User: Here are the two chains.
Target, an NTP transferase domain-containing protein from a Verrucomicrobiae bacterium: MSQITKAVILAAGRGTRMRELTEELPKPMIPVRGRPILEHIVTGLAANGVSRFLIIVGYRKDVVIDYFGDGSRFGVAVDYVEQVKQDGTGRVVELGREFTGADPFVLSYGDILVTPQSYAPLVDFTGVDAKIAVKRDEDVRKGGAVFLDAENWVTDIIEKGGPDAPTSPYYNAGIYSFSPEIYDFTARIELSPRGEYELTDAICDLVRSGRRMRAVELGDDWADVRDPEVLAELNQEA
Starting binder, a 71-residue minibinder: MRRRRRFTARKLREMFREAAEAYRAGDLDGALVLFLNVRFLAEHFAADEETRREYLARAERYLARIERESR

Here is the predicted structure of the unmutated complex.
Amino acid sequence: MSQITKAVILAAGRGTRMRELTEELPKPMIPVRGRPILEHIVTGLAANGVSRFLIIVGYRKDVVIDYFGDGSRFGVAVDYVEQVKQDGTGRVVELGREFTGADPFVLSYGDILVTPQSYAPLVDFTGVDAKIAVKRDEDVRKGGAVFLDAENWVTDIIEKGGPDAPTSPYYNAGIYSFSPEIYDFTARIELSPRGEYELTDAICDLVRSGRRMRAVELGDDWADVRDPEVLAELNQEA
Amino acid sequence: MRRRRRFTARKLREMFREAAEAYRAGDLDGALVLFLNVRFLAEHFAADEETRREYLARAERYLARIERESR
């Protein structure tokens, strides 16, 4: 069966663009429509058959762990690993190695919102080596540009390219599907020019090795919760 | 071992004061987020039931006011 039942969620950061608003609640714990962002992620994935979660925690981990507990009140199992050193997305994903074992998994940042239906194609691991969620018509220079061939296979990813970098209509939406094979690549990446281990470098190496990563295009239900204006908009739609 | 209800009346009062200051300064988006945080923390993390009830009620009044002003 090619359905994913495990997820890893990156929830270790405070959310520096919202520093004053995140002192007592880290960004993944800020309420949207009465529930933390992280709860929307957990329950949305659970509605698609994910039953085991690893939440990678850090800033105010006490709030996260106390709220989610062992996951039983959401009908799932939740484990935790603390990110002690913040040295890049490639290193933080590596913390999931023991949890994932031999199983495919969804990886999500802890500040990304979609409706539960948008997870359905991401938990289907049939016929792929990996998946990445993409969003059309976002400014790729502020994040990651995803390049696709004519059949929607990923050919390249450029993270935070400068003004002269190639562009793509597809923005890296912050949700992925991997097999444990990704750990062969995250283990070998080098420090980027900005001094971090980048997950996108591991993805580029995976694609260059001949592995096939499929893009999953999201609709207008996607939000990257990055500032108070986005939070206000999300909470004003009763 | 496990710390339940870690937010005292003093801590929630401090957060509530920050939210009210943002509101009075005209920062409605920031104030909204801060009052939502107070409501959530009071509901789930308040040190006792009296603190929970007080700060839920106080946050709800401001949230309702902001909603009316935002149409």
Where does the binder sit on the target?

Reply: Mostly on two patches of the target. One runs from M18 through the acidic residues E20, E23 and E24 to L25, with I30, P31, P36, V63, D66 and Y67 nearby. The other is near the C-terminus, from P228 to Q236. The binder's helix 2 does most of the work: V33, L34, N37, F40 and L41 cover the target's L21 and L25 region, F45 reaches V63 and D66, and D29, L32 and L36 face the C-terminal patch. Helix 1 adds K11, M15 and E18 beside the target's glutamates. Both the structures and the effects on binding discussed here are computed, by scoring modelled interfaces; none comes from an experiment.

User: The first trial combines F7M, D29E and L41F. How would you describe their impact on binding?

Reply: Strongly negative, most likely, so the incumbent stays. In the incumbent, F7 lies against the target's E24, D29 touches P228, E229 and A232, and L41 covers L25. With all three mutations, the model no longer places the binder reliably, so there are no new contacts to interpret. D29E keeps a negative charge near the target's E229, which probably doesn't help, but the loss can't be assigned to any one change.

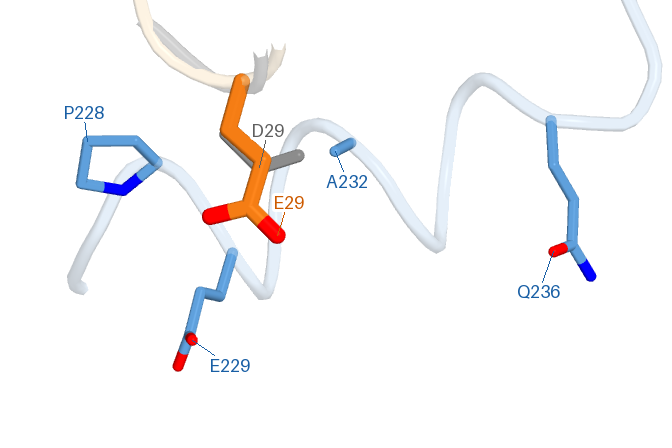
Binder mutation D29E beside the target's P228, E229, A232 and Q236, with the old side chain in gray, the new one in orange and the target's residues in blue. Here and below, any dashes link polar atoms that lie close in one sampled model; only those that persist from model to model count as bonds in the text.

User: What happens to affinity for the target when L36Q is introduced into the binder?

Reply: Affinity falls, by prediction, and the incumbent is kept. L36, on helix 2, rests against the target's N235. Q36 stays there and even gains a hydrogen bond to N235, so the contacts alone don't explain the drop. One possible reason is that the polar side chain pays more to leave water than the new bond returns.

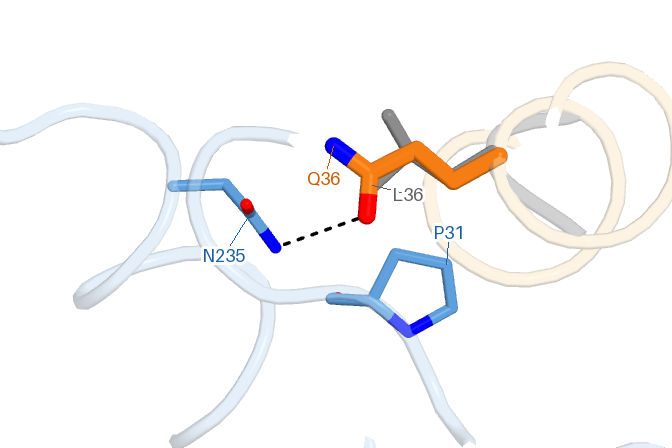
Binder mutation L36Q, with the target's P31 and N235.

User: Would F40I with F45L make the binder better?

Reply: Probably not; it looks much worse, and neither mutation is carried forward. F40 sits among the target's L25, M29, P31, P36 and Y67, while F45, further along helix 2, touches V63 and D66. With both rings gone, the predicted pose is no longer dependable. Loss of aromatic bulk is a likely cause, though this pair can't show which position matters more.

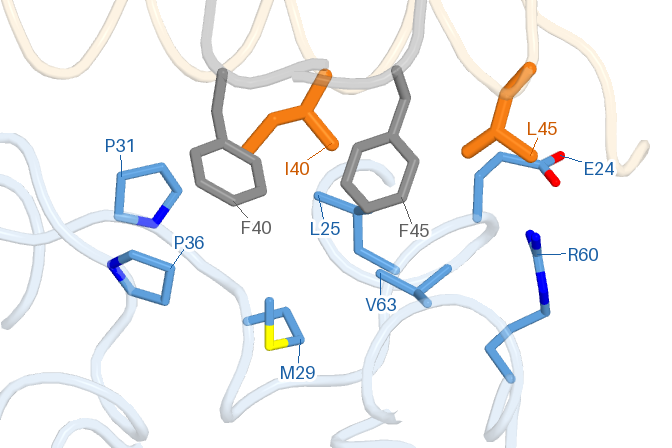
Binder mutations F40I and F45L, with the target's E24, L25, M29, P31, P36, R60 and V63.

User: Then take F40L alone. Would it tighten or loosen the grip on the target?

Reply: Loosen it, and by a large margin, according to the model. The incumbent stays. Here the effect belongs to position 40 alone: leucine is still greasy, yet the binder loses its reliable placement. The pocket formed by the target's L25, M29, P31, P36 and Y67 probably needs the size and flat ring of phenylalanine, not just any hydrophobic side chain.

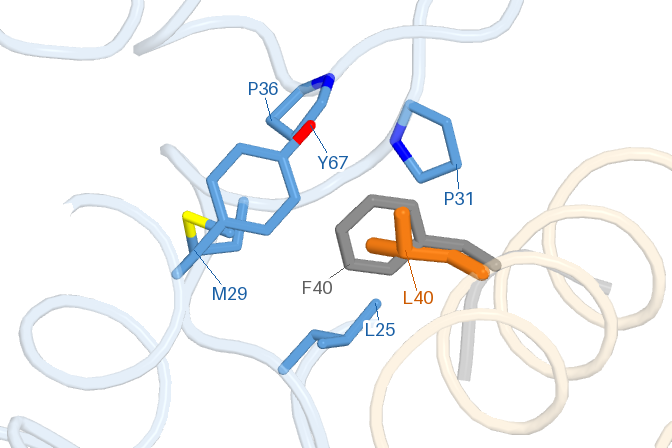
Binder mutation F40L, with the target's L25, M29, P31, P36 and Y67.

User: Next, E18Q/G30R. How would you describe its impact on binding?

Reply: Positive, most likely, and E18Q/G30R becomes the new incumbent. E18, on helix 1, holds a negative charge close to the target's E23; Q18 is neutral and only grazes E20 and E23. G30, on helix 2, has slight contact with L21 and P228, whereas R30 forms a salt bridge with the target's E20, despite lying near R19. V33 loses its contact with P228. The likely theme is a better charge match to an acidic stretch, but the two mutations aren't separated.

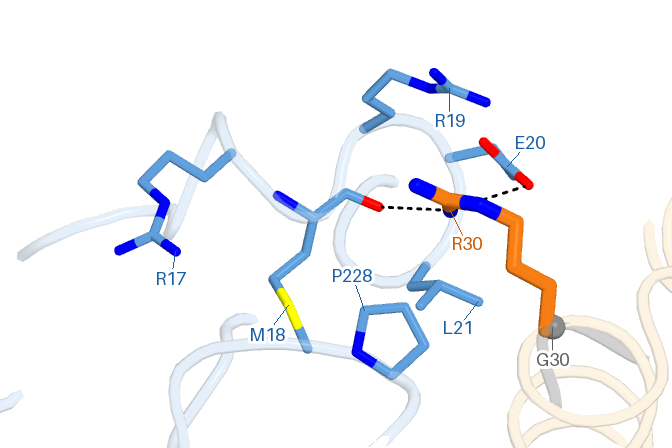
Binder mutation G30R, with the target's R17, M18, R19, E20, L21 and P228.

User: What happens to affinity when K11L, D29S and S70N are introduced together?

Reply: Affinity falls sharply in the prediction, so the incumbent is unchanged. K11 makes a salt bridge with the target's E24; L11 has no lasting contact. S29 still touches P228 but not E229 or A232. On helix 3, S70 has a hydrogen bond to the target's Q236, and N70 only rests against it. Losing the positive charge at position 11 may well hurt beside a glutamate, but the trial doesn't isolate it.

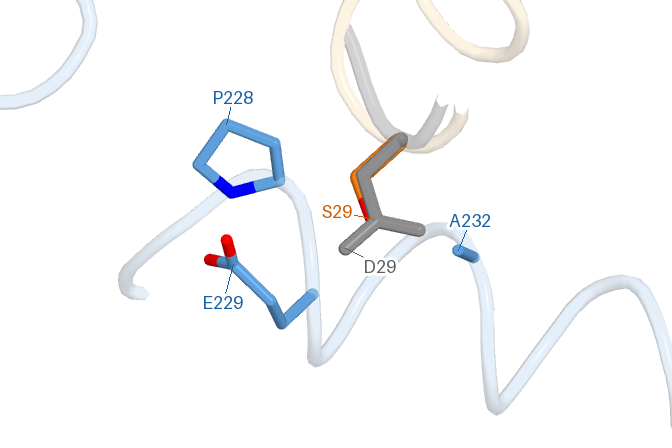
Binder mutation D29S, with the target's P228, E229 and A232.

User: Would R3G make the binder better?

Reply: Probably not; it looks unchanged, and the incumbent stays. R3 is in the N-terminal loop and only brushes the target's D66. G3 touches nothing consistently, and K11 no longer lies against E24. An arginine with so little contact probably has little to lose.

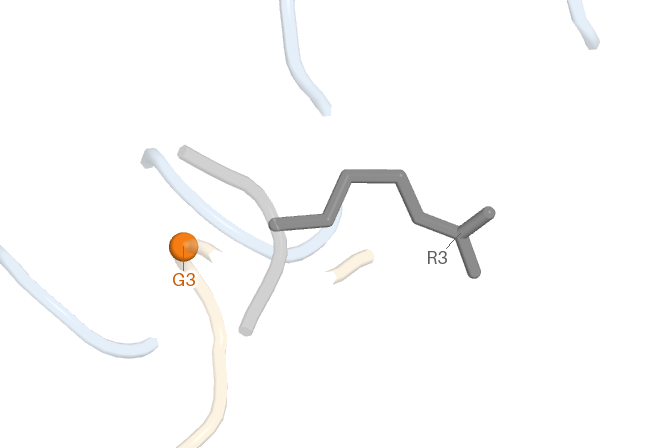
Binder mutation R3G, with the old binder laid onto the new pose and no target residue close enough to be drawn.

User: Would V33A/F40Q tighten or loosen the grip on the target?

Reply: Loosen it, with a large predicted loss, so the incumbent remains. V33 covers the target's L21 and L231, and F40 fills the pocket around L25, M29, P31, P36 and Y67. With A33 and Q40, the binder has no trustworthy modelled position. Both mutations remove hydrophobic surface, which is a plausible reason. The earlier F40L trial makes position 40 a strong suspect, but V33A could contribute too.

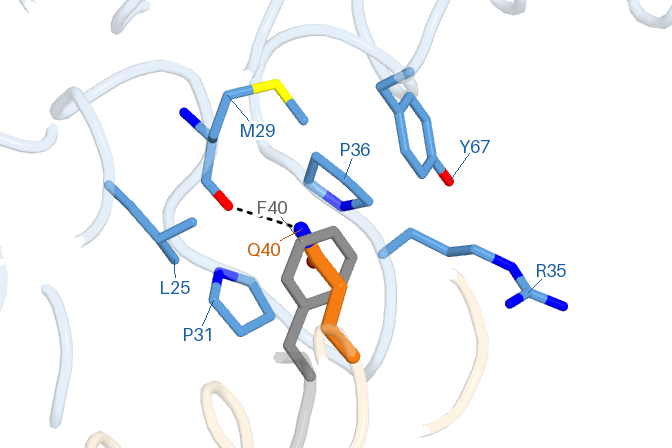
Binder mutation F40Q, with the target's L25, M29, P31, R35, P36 and Y67.

User: How would you describe the impact of N37I on binding?

Reply: Positive, most likely, and N37I joins the incumbent. N37, in the middle of helix 2, uses its side chain for a hydrogen bond to the backbone of the target's L21 and also touches L25. I37 gives up that bond and lies against L21, L25 and I30. A greasy side chain probably suits these greasy neighbors better. The gain is predicted even though the binder's R5 loses its salt bridge with the target's D62.

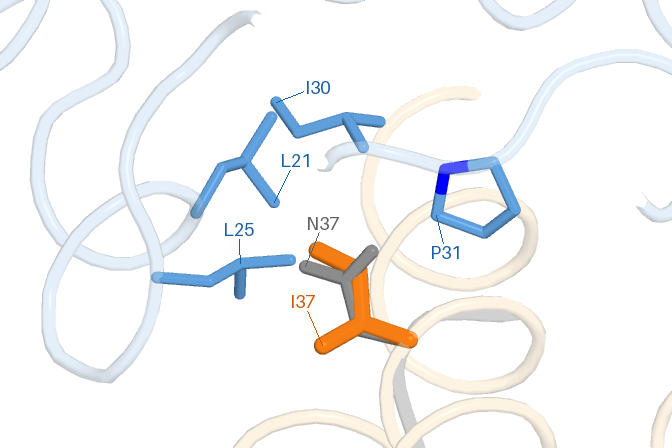
Binder mutation N37I, with the target's L21, L25, I30 and P31.

User: What happens to affinity when M15K, A22R and F45W go in together?

Reply: Affinity rises, by prediction, and all three enter the incumbent. On helix 1, M15 rests on the target's E24; K15 instead forms a salt bridge with E23 and a hydrogen bond to the backbone of E20. A22 has no steady contact, while R22 forms a salt bridge with E20. On helix 2, W45 keeps F45's contacts with V63 and D66, then adds Y67 and a hydrogen bond to D66. Extra positive charge near the glutamates and a larger aromatic ring are both likely to help, but their shares are unknown.

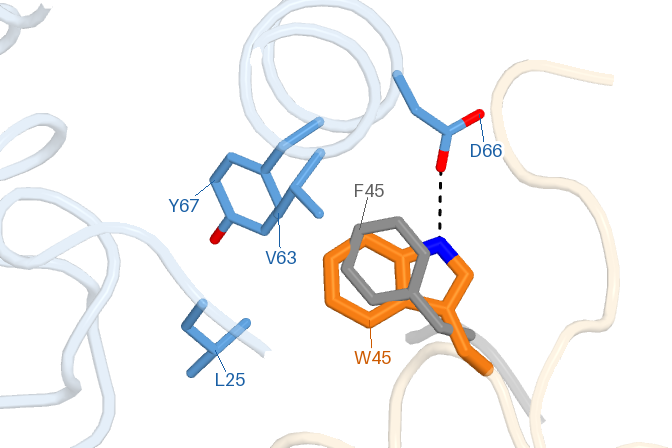
Binder mutation F45W, with the target's L25, V63, D66 and Y67.

User: Would R2Y, L32V and L34K make the binder better?

Reply: Probably not; it looks worse, and the incumbent holds. Y2 reaches the target's I65, where R2 only skims D66. K34 keeps L34's contacts with E20 and L21 and adds a salt bridge with E20. However, V32 loses L32's hold on A232 and Q236, and R22 loses its salt bridge with E20. Shortening the side chain at position 32 is one likely cost, but the three changes can't be told apart.

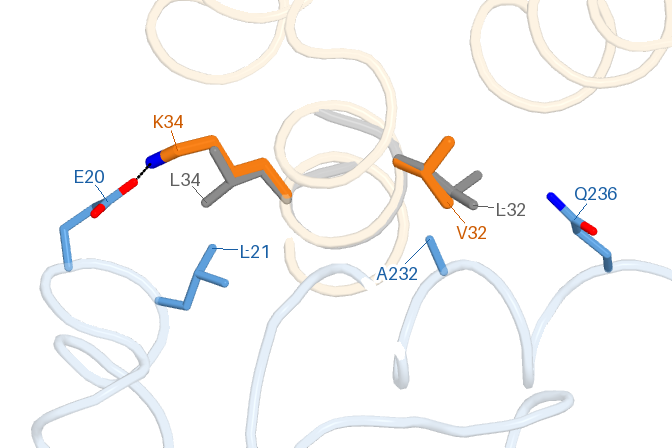
Binder mutations L34K and L32V, with the target's E20, L21, A232 and Q236.

User: Now D29S by itself. Would it tighten or loosen the grip on the target?

Reply: Neither, likely, so the incumbent stays. D29 touches the target's E229 and A232, with its negative charge close to that of E229. S29 removes the clash of charges but keeps only the E229 contact. Those two effects may roughly cancel. It also suggests that D29S wasn't the main problem in its earlier trial with K11L and S70N, although the incumbent has changed since then.

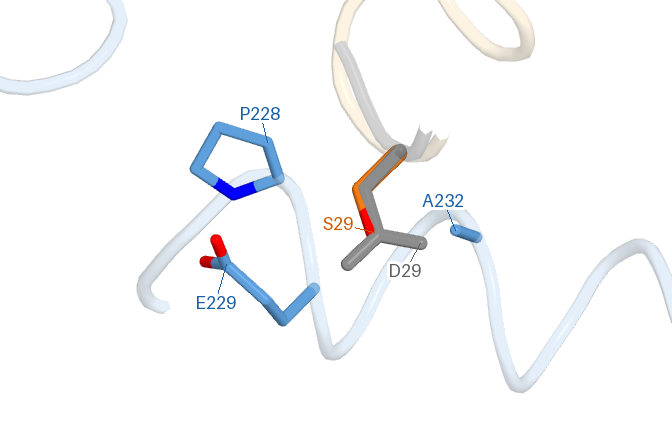
Binder mutation D29S in the later incumbent, with the target's P228, E229 and A232.

User: How would you describe the impact of L32Y/L41M on binding?

Reply: Negligible, most likely, and the incumbent is kept. Y32 holds L32's contacts with the target's A232 and Q236 and adds N235. M41 still touches E24 but gives up L25. The tyrosine probably fits because its ring stays large enough to cover this patch, but the extra contact brings no predicted gain.

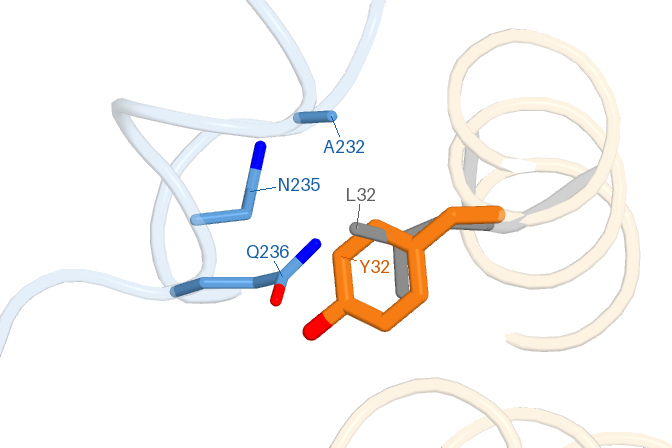
Binder mutation L32Y from the trial with L41M, with the target's A232, N235 and Q236.

User: And if L32Y is paired with A47S, what happens to affinity for the target?

Reply: Affinity holds steady in the prediction, and the incumbent stays. Y32 again touches the target's A232, N235 and Q236. Position 47 is in a loop and has no steady contact with the target as either alanine or serine, so it probably matters little to the interface.

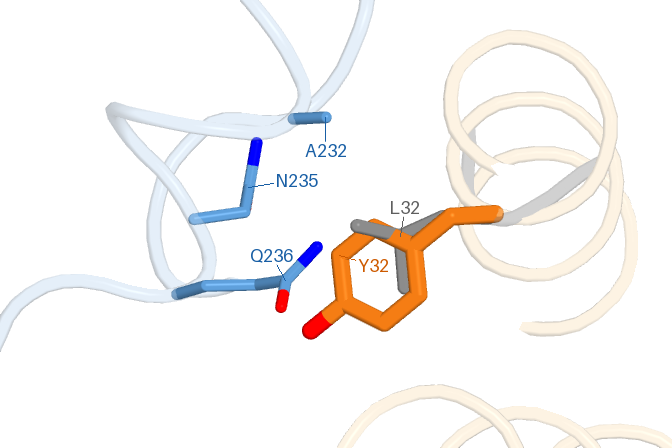
Binder mutation L32Y from the trial with A47S, with the target's A232, N235 and Q236.

User: Would R3G/H44N make the binder better?

Reply: Probably not; it looks unchanged, so the incumbent stands. G3 still grazes the target's D66 but loses R3's slight touch on Y67. On helix 2, N44 stays against Y67 just as H44 does. That retained contact probably explains why the smaller polar side chain is tolerated.

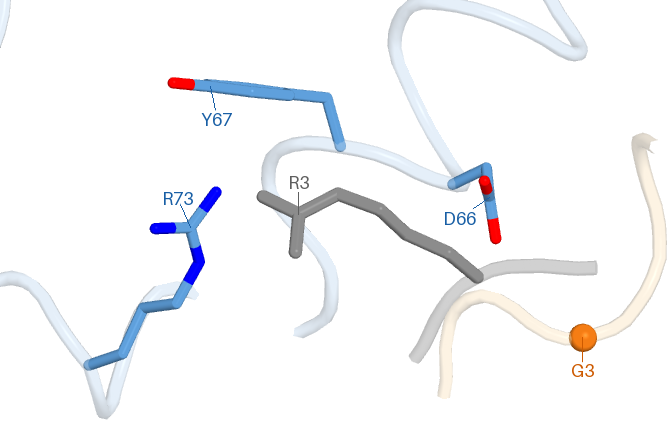
Binder mutation R3G from the trial with H44N, with the target's D66, Y67 and R73.

User: Which design is the overall best, then?

Reply: It's the incumbent carrying M15K, E18Q, A22R, G30R, N37I and F45W, predicted to bind far better than the starting binder.
Final binder: MRRRRRFTARKLREKFRQAAERYRAGDLDRALVLFLIVRFLAEHWAADEETRREYLARAERYLARIERESR

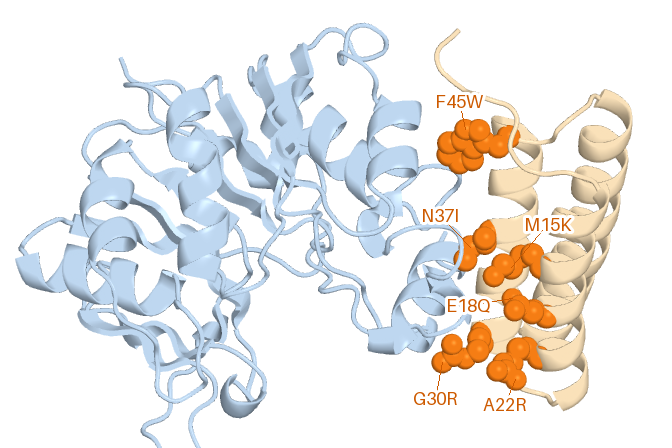
The whole final complex, with the target in pale blue, the binder in pale orange and the side chains that differ from the start as orange spheres.

User: What does this target want from a binder?

Reply: Above all, the predictions favor phenylalanine at position 40, in the pocket of L25, M29, P31, P36 and Y67. Leucine alone brings a large predicted loss, and isoleucine and glutamine also appear in trials that fail badly. Position 37 favors a greasy side chain against L21 and L25, with isoleucine beating asparagine on its own. Position 36 favors leucine over glutamine, even though glutamine gains a hydrogen bond.

Around the target's E20, E23 and E24, the predictions favor positive side chains at positions 15, 22 and 30, and a neutral one at 18. K11 also looks worth keeping. At position 45, a large aromatic is the better bet, with tryptophan reaching V63, D66 and Y67. These lessons rest on combined mutations, so they're less certain.

Positions 3 and 29 look more forgiving: R3G and D29S each change little alone. Position 32 accepts tyrosine in two pairings, whereas valine appears in a losing group. What to avoid is shrinking or polarizing the greasy core of helix 2, or placing negative charge beside the target's glutamates.